A histidine, set on a helix beside an isoleucine, was the only aromatic residue in the site on this target, a DUF3253 domain-containing protein from Pseudomonadota. The rest of the site mixed aliphatic, polar and charged side chains from helices and their adjoining loops.

Target sequence: MSSPIQDIILSQLAALPEGKSIDPMNVAKAMQPERWQQILGHVRTNAIELARDGKVVILRHNKPVNPEKFRGVYRIRLRMEGDPTSFEETAGEDQIGGDED

The binder was a nanobody (VHH) that began as: DVQLVESGGGLVQPGGSLRLSCAASGFTSPPYAMGWFRQAPGKEREFIGAIIVSVDWKYYAISERGRFTISRDNSKNTLYLQMNSLRPEDTAVYYCAANELFIDSIDSEKDYDYWGQGTLVTVSS

Predicted complex (target, then binder):
């Protein structure tokens, strides 16, 4: 069974011009407007799964980041040519600027 | 109190069609999901399909694609199951289910908190 959250993420991205990103809050609100806050953690998990599958990238400050090691506000975009295929792996370190929002 | 009441079951010949209804009441806000399951004699309850209410997005078990259609009447909070090209193996008790909160696995009966008592569908000559 396909994941409804992943389907909504991909559907929102498909409705935008190529190269545009979406706000995970809007994914959560689409799934359940009255209770969207409790869904935000699930959106994050499913966005990471899509990034692991090579379908999207996680953006912070408009730049792709390591989907396994990011904090704070992020956006989601379809993977494009030129996006990183790997990120540096260092135990216990953030991939971008520490605790930036 | 939340109640789900199925109706529309009965005896139908092979190749026939039947429409089931599930009237929902008692929700203080729209549920996250509503779905249909069925249980044939001697078998476990199986997922047929479900709708995510806010987006009207429908999900079906692979085995049921093309024969069954789920729809919902927003004004009456009623879920429908249209069943076409019925076969003897579709004989079962059909259940409506719903959940107020998010469900990660929409096809898992264990995640649905509310259930109707079921309506019997018999497909026989």
């Amino acid at each position: 069974m396909s994941s409804p959250i992943q389907d909504i993420i991909l559907s929102q991205l498909a409705a935008l011009p190529e190269g545009k990103s979406i706000d995970p809050m809007n994914v959560a609100k689409a799934m359940q407007p009255e209770r969207w806050q409790q869904i935000l953690g699930h959106v994050r998990t499913n966005a990471i799964e899509l990034a692991r599958d090579g379908k999207v990238v996680i953006l912070r400050h408009n730049k792709p980041v390591n989907p396994e090691k990011f904090r704070g506000v992020y956006r989601i975009r379809l993977r494009m040519e030129g996006d990183p295929t790997s990120f540096e792996e260092t135990a216990g370190e953030d991939q971008i600027g520490g605790d930036e929002d | 109190d939340v109640q789900l009441v199925e109706s529309g079951g009965g005896l139908v010949q092979p190749g026939g069609s039947l429409r089931l209804s599930c009237a929902a009441s008692g929700f203080t806000s729209p549920p996250y999901a509503m779905g249909w399951f069925r249980q044939a004699p001697g078998k476990e309850r199986e997922f047929i399909g479900a709708i995510i209410v806010s987006v009207d997005w429908k999900y079906y078990a692979i085995s049921e694609r093309g024969r069954f259609t789920i729809s919902r009447d927003n004004s009456k909070n009623t879920l429908y199951l249209q069943m076409n090209s019925l076969r003897p193996e579709d004989t079962a008790v059909y259940y409506c289910a719903a959940n107020e909160l998010f469900i990660d696995s929409i096809d898992s009966e264990k995640d649905y908190d509310y259930w109707g008592q079921g309506t019997l569908v018999t497909v026989s000559s």

All structures here were computed, and every outcome reflects how a structure prediction model scored the interface, with nothing measured.

In the starting design, the binder's CDR2 lay along target Pro4, Asp7, Ile8 and Ser11 and reached across to Ala30 and Met31. CDR1 met the target at Met31 and Gln32, while CDR3 placed Phe102 against the histidine, target His42. This design was the first reference, meaning the best design so far, from which each mutant was made and against which it was judged.

The swap Y32E, in CDR1, brought a large predicted loss. Binder Tyr32 had rested against target Met31 and Gln32, and with glutamate there the model could not place the nanobody reliably. An aromatic ring is a good partner for methionine, whereas a carboxylate is costly to take out of water, which probably accounted for the result.

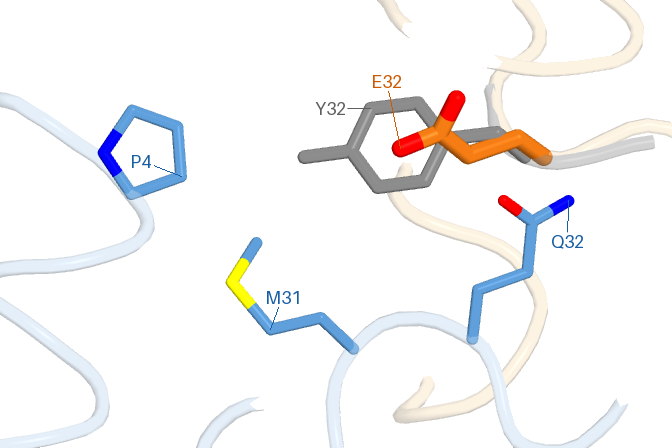
Y32E laid onto the reference pose near target Pro4, Met31 and Gln32, with the old side chain gray, the new one orange and target residues blue. Throughout, dashed lines are the polar contacts of just the one model drawn; only those that persist from model to model count as bonds in the text.

With I52L/L101F, computed binding stayed about level, and neither swap was kept. In CDR2, Leu52 touched target Pro4 just as isoleucine had, and in CDR3, Phe101 took over the contact of leucine with target Arg35. Each position remained hydrophobic and kept its partner.

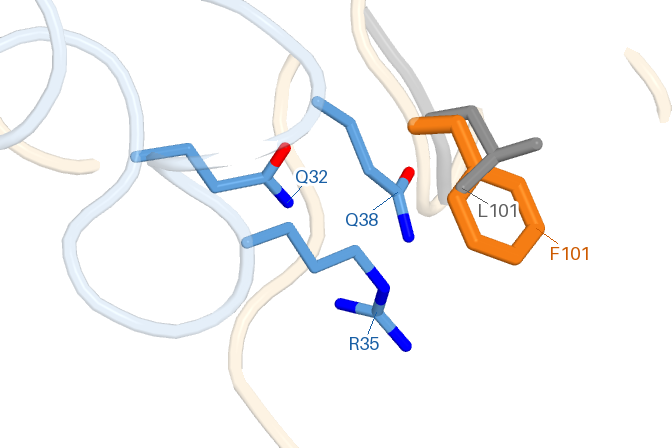
L101F beside target Gln32, Arg35 and Gln38.

The mutant V55W/E100L was predicted to bind far more weakly. Val55 in CDR2 had fitted against target Ile8 and Ala30, and Glu100 in CDR3 had used its backbone to hydrogen-bond with target Gln32. No dependable pose emerged for the mutant. Tryptophan may have been too big for the valine's place, or leucine may have disturbed CDR3, and the two effects could not be separated.

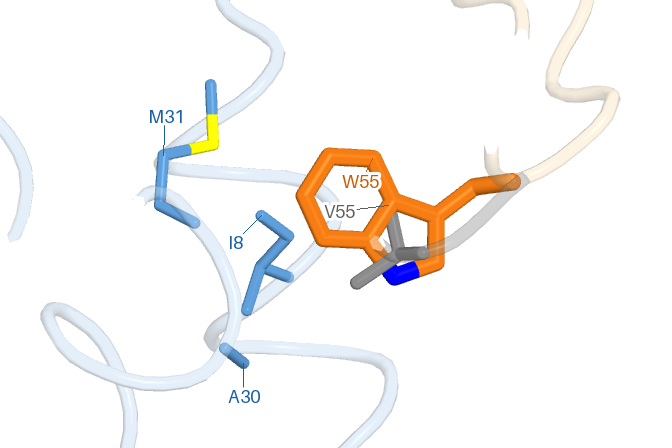
V55W with target Ile8, Ala30 and Met31.

P30N/I52Y made the modelled interaction much weaker. Binder Pro30, in CDR1, had only grazed target Gln32 and Glu34, while Ile52 had sat against target Pro4. The new contacts were uncertain. Crowding by the tyrosine ring was one plausible cause, and loosening of CDR1 without its proline was another.

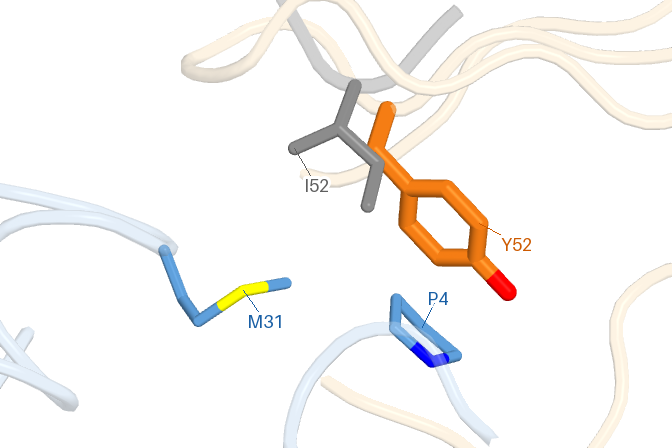
I52Y near target Pro4 and Met31.

The CDR2 swap W57R gave a predicted gain, and this mutant became the reference. Tryptophan had lain across target Asp7, Ile8 and Ser11. Arginine kept the contacts with Asp7 and Ile8 and formed a hydrogen bond to Ser11, although elsewhere binder Phe102 lost touch with target Met31. Arginine has a hydrocarbon stem and a positive, hydrogen-bonding tip, which likely suited a helix face that was partly nonpolar and partly acidic.

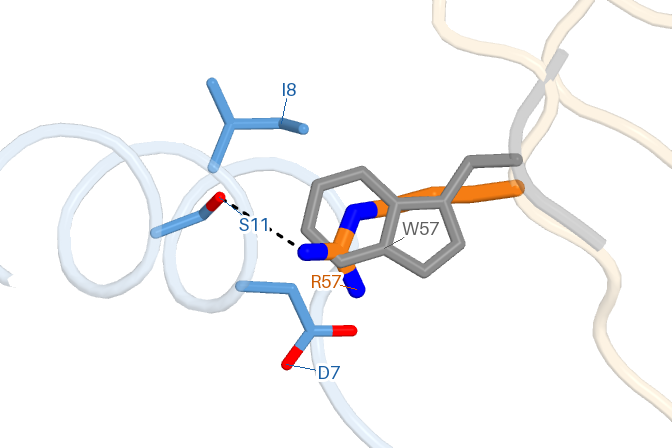
W57R alongside target Asp7, Ile8 and Ser11.

S54F, also in CDR2, left predicted binding essentially unchanged and was not carried forward. Serine had hydrogen-bonded to the backbone of target Ala30 and Met31. Phenylalanine instead spread over target Met31, Gln32 and Pro33, so the added packing seemed to pay for the lost polar bonds.

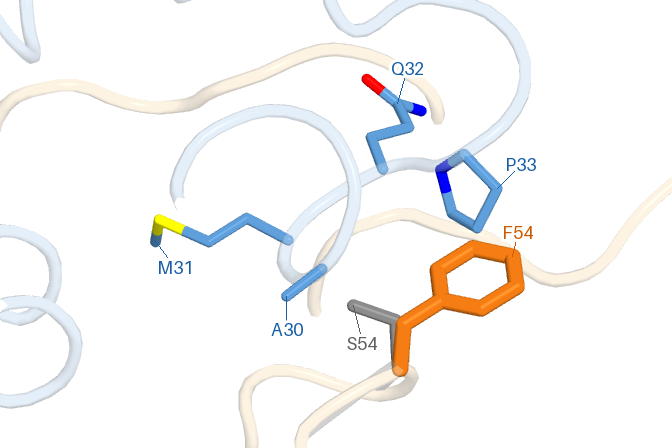
S54F with target Ala30, Met31, Gln32 and Pro33.

The CDR3 mutant L101D/F102Y/I106V was about equal to the reference by the score and did not replace it. Asp101 turned a packing contact with target Arg35 into a salt bridge, and Tyr102 kept the phenylalanine's partners, target Ile5, Ile39 and His42. Val106 lost the isoleucine's contact with target Met1. Elsewhere, binder Ser29 met target Glu34 and binder Ser54 met target Pro33. An exposed salt bridge competes with water and may have added little, or small gains and losses may have cancelled.

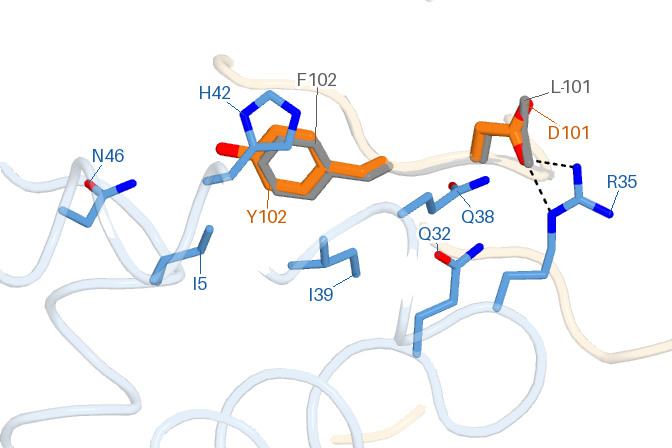
F102Y and L101D among target Ile5, Gln32, Arg35, Gln38, Ile39, His42 and Asn46.

Computed binding went down sharply with E100Y/F102S/D107K. In the reference, the backbone of Glu100 had bonded to target Gln32, Phe102 had covered target Ile5, Ile39 and His42, and Asp107 had touched target Met1. The model found no convincing arrangement for the mutant. Serine was probably too small and polar for the isoleucines, though either of the other swaps could have contributed.

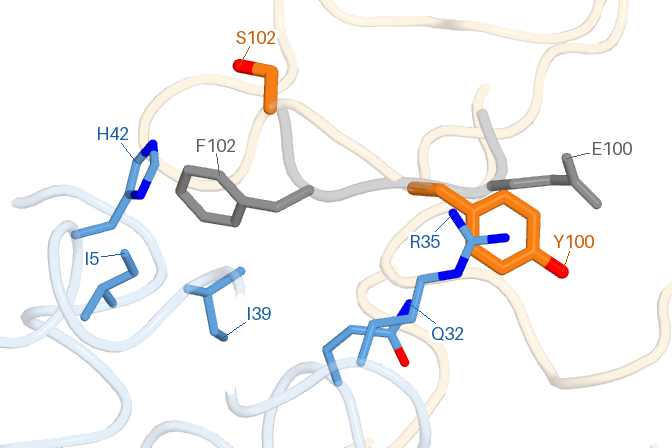
F102S and E100Y with target Ile5, Gln32, Arg35, Ile39 and His42.

E100Y/F102Q was far inferior by the score. Its pose was unresolved even with binder Asp107 intact, so the charge reversal was not needed for such a loss. Glutamine reaches further than serine, but it still offered a polar amide to a largely hydrophobic patch. Because both mutants carried E100Y, the loss could not be pinned on position 102 alone.

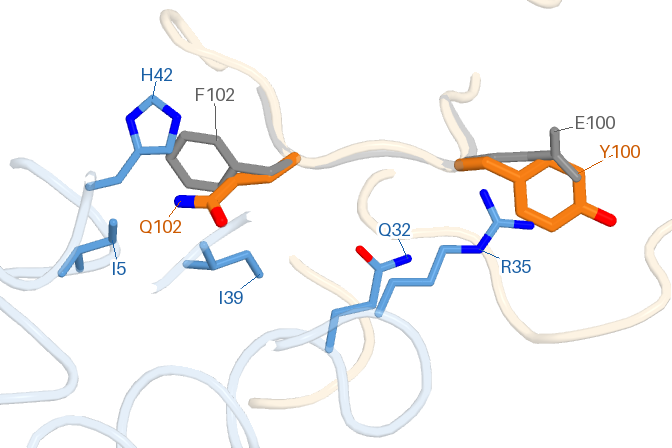
F102Q and E100Y laid onto the reference pose, with target Ile5, Gln32, Arg35, Ile39 and His42.

The modelled interaction got stronger with S29F/L101G/D104P, and these swaps joined W57R in the new reference. In CDR1, Ser29 had only skimmed target Glu34 and Arg35, whereas Phe29 settled against Glu34. In CDR3, Gly101 gave up the leucine's packing on target Arg35, keeping just a faint contact with it and Gln32, and position 104 had no lasting partner before or after. Binder Ser54 also lost its bond to the backbone of target Met31. The new ring may have added useful surface, or glycine and proline may have reshaped CDR3 favorably, but no swap was tested alone.

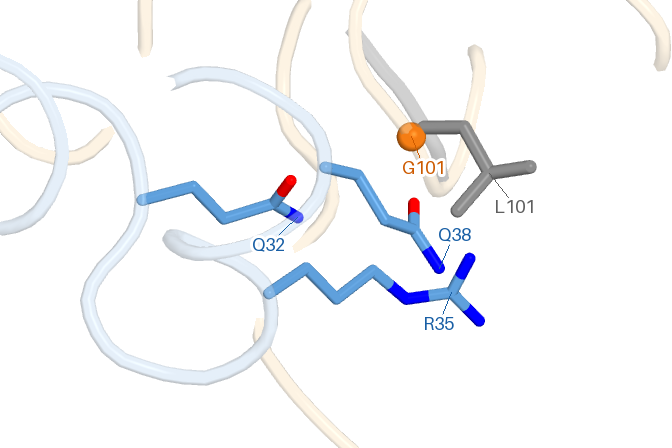
L101G near target Gln32, Arg35 and Gln38.

A large predicted loss followed the CDR1 swaps F29D/P30L/P31G. Asp29 formed a salt bridge with target Arg35 and hydrogen bonds to the backbone of Glu34 and Arg35, but it also lay against the like-charged Glu34. Where the prolines had made only glancing contacts, Leu30 met target Pro33 and the Gly31 backbone bonded to target Gln32. Binder Ser54, Gly101 and Ile106 gained contacts too, yet binder Tyr32 came away from target Met31 and Gln32. Charge repulsion, a floppier loop and the lost tyrosine packing may together have outweighed all the new contacts.

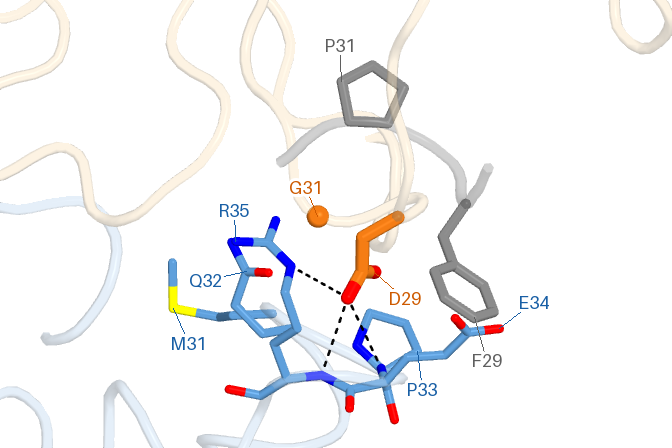
F29D and P31G along target Met31, Gln32, Pro33, Glu34 and Arg35.

P104E made no appreciable difference to computed binding, so the proline stayed. It had held no steady contact, and glutamate merely brushed target Pro4 and His42. Binder Ser54 and Gly101 gained hydrogen bonds to target Met31 and Gln32, respectively, while binder Tyr32 left Gln32. This CDR3 position appeared to lie at the tolerant rim of the interface.

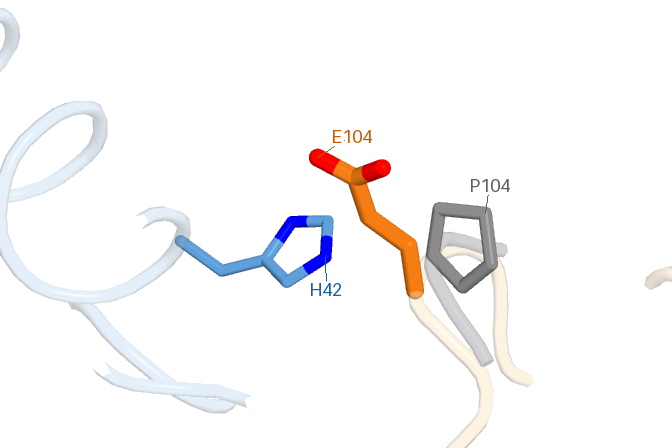
P104E with target His42.

With I52T, the nanobody was predicted to bind much more weakly. Isoleucine had covered target Pro4, and the threonine mutant could not be positioned with any certainty. Threonine is branched like isoleucine but shorter and more polar. Since leucine had been tolerated here, the position seemed to need a nonpolar side chain long enough to reach the proline ring.

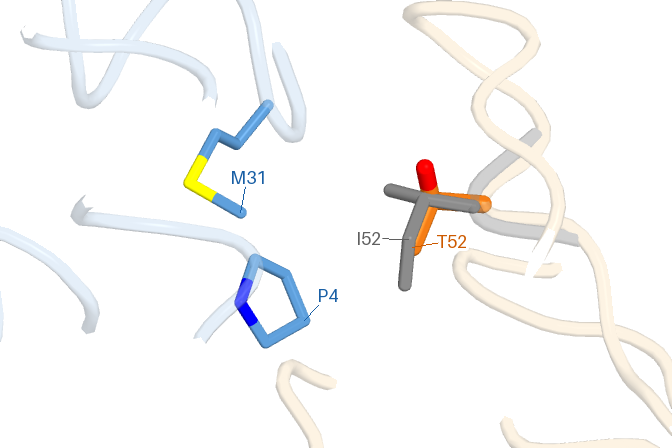
I52T laid onto the reference pose beside target Pro4 and Met31.

Computed binding went up with S105H/I106V, and both CDR3 swaps entered the reference. Ser105 had lacked a stable partner and His105 only lightly touched target Met1 and Ser2, while shortening Ile106 to valine removed its contact with Met1. These local changes hardly explained the gain. Further away, binder Ser54 regained its bond to the target Met31 backbone and met Pro33, and the binder Gly101 backbone bonded to target Gln32. A subtle reseating was possible, although the same contacts had appeared with P104E without a benefit.

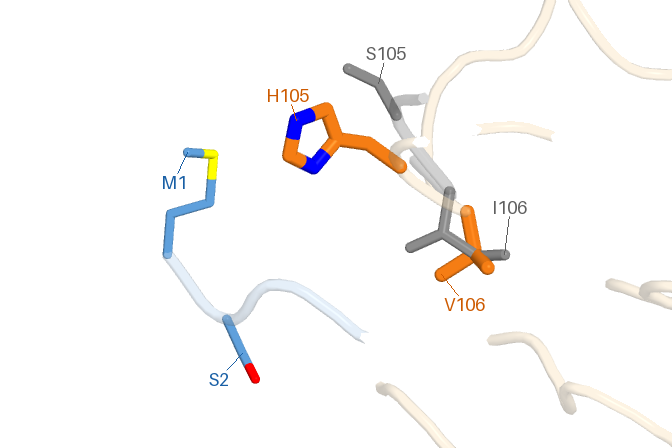
S105H and I106V beside target Met1 and Ser2.

The CDR2 mutant V55W/R57S was greatly inferior by the score. Arg57 by now formed a salt bridge with target Asp7, and Val55 still lay against target Ile8 and Ala30. The mutant had no well-defined binding mode. Serine could not supply the charge, and tryptophan again put bulk in a small residue's place, so either or both may have been responsible.

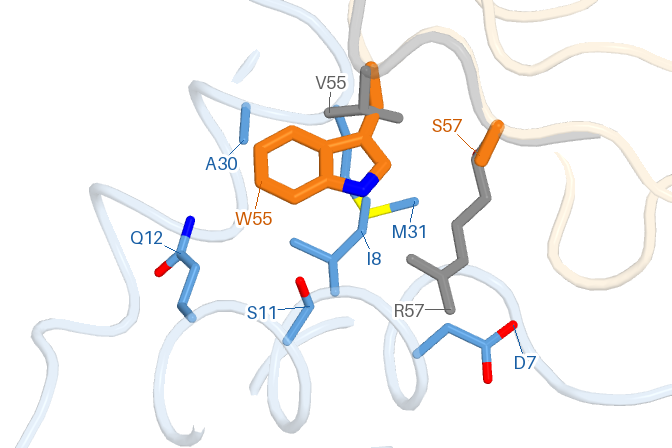
V55W and R57S with target Asp7, Ile8, Ser11, Gln12, Ala30 and Met31.

S54G produced a steep predicted loss. Serine had bonded to the backbone of target Ala30 and Met31 and touched Pro33, and without it the model no longer settled on a pose. Lost hydrogen bonds were unlikely to be the whole reason, since phenylalanine had done without them in an earlier reference. Glycine offered no packing in exchange and may also have made CDR2 too flexible.

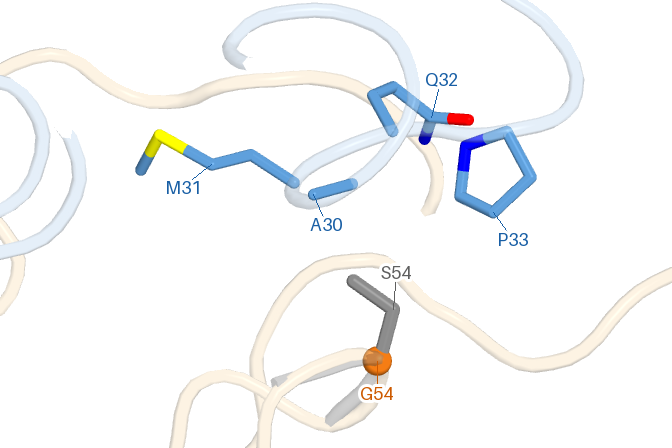
S54G laid onto the reference pose near target Ala30, Met31, Gln32 and Pro33.

With V55F/F102W, the modelled interaction became far weaker. Both swaps enlarged side chains already in contact, Val55 with target Ile8 and Ala30 and Phe102 with target Ile5, Ile39 and His42. The resulting complex was too uncertain to read. Overfilling at one or both spots was a reasonable inference, as the new residues were still hydrophobic.

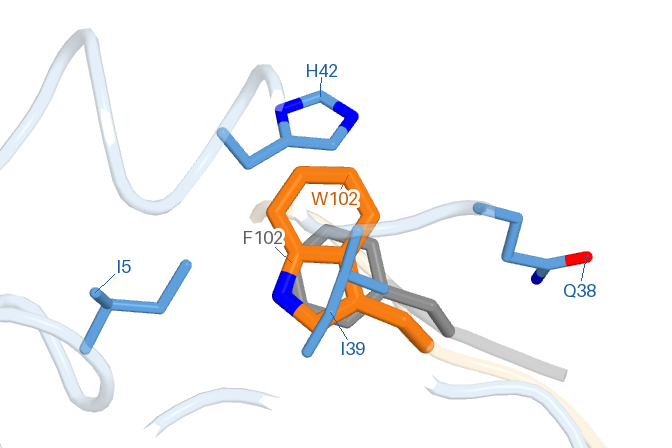
F102W laid onto the reference pose among target Ile5, Gln38, Ile39 and His42.

The best design overall was therefore the reference carrying S29F/W57R/L101G/D104P/S105H/I106V. It had a confidently modelled interface and was predicted to bind far more tightly than the starting nanobody.

Final sequence: DVQLVESGGGLVQPGGSLRLSCAASGFTFPPYAMGWFRQAPGKEREFIGAIIVSVDRKYYAISERGRFTISRDNSKNTLYLQMNSLRPEDTAVYYCAANEGFIPHVDSEKDYDYWGQGTLVTVSS

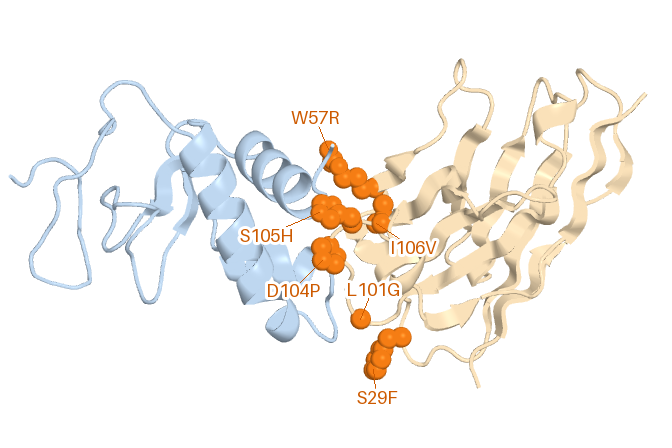
The whole final complex, with the target pale blue, the binder pale orange and the side chains that differ from the start as orange spheres.

Taken together, the predictions favored a binder that held this target through CDR2, supported by aromatic rings from the other loops. In CDR2 they favored isoleucine or leucine at 52 against target Pro4, a compact valine at 55 against Ile8 and Ala30, and arginine over tryptophan at 57 beside Asp7, the only gain traced to a single swap. Position 54 needed a side chain able to bond or pack along target Ala30 to Pro33. Binder Tyr59 engaged target Pro4 and Asp7 but was never varied. The favored rings were tyrosine at 32 on target Met31 and phenylalanine or tyrosine at 102 on target Ile5, Ile39 and His42. The backbones of binder Glu100 and Gly101 held target Gln32, and positions 29, 101 and 104 to 106 offered room for change, with gains seen only in combinations.

The predictions argued against an acid at binder position 32, a small polar residue at 52 and glycine at 54. Less certainly, because those swaps came in groups, they disfavored bulky rings at 52 or 55, serine, glutamine or tryptophan at 102, and replacing Glu100 or the CDR1 prolines. Above all, they favored keeping these central side chains well fitted over adding contacts at their expense.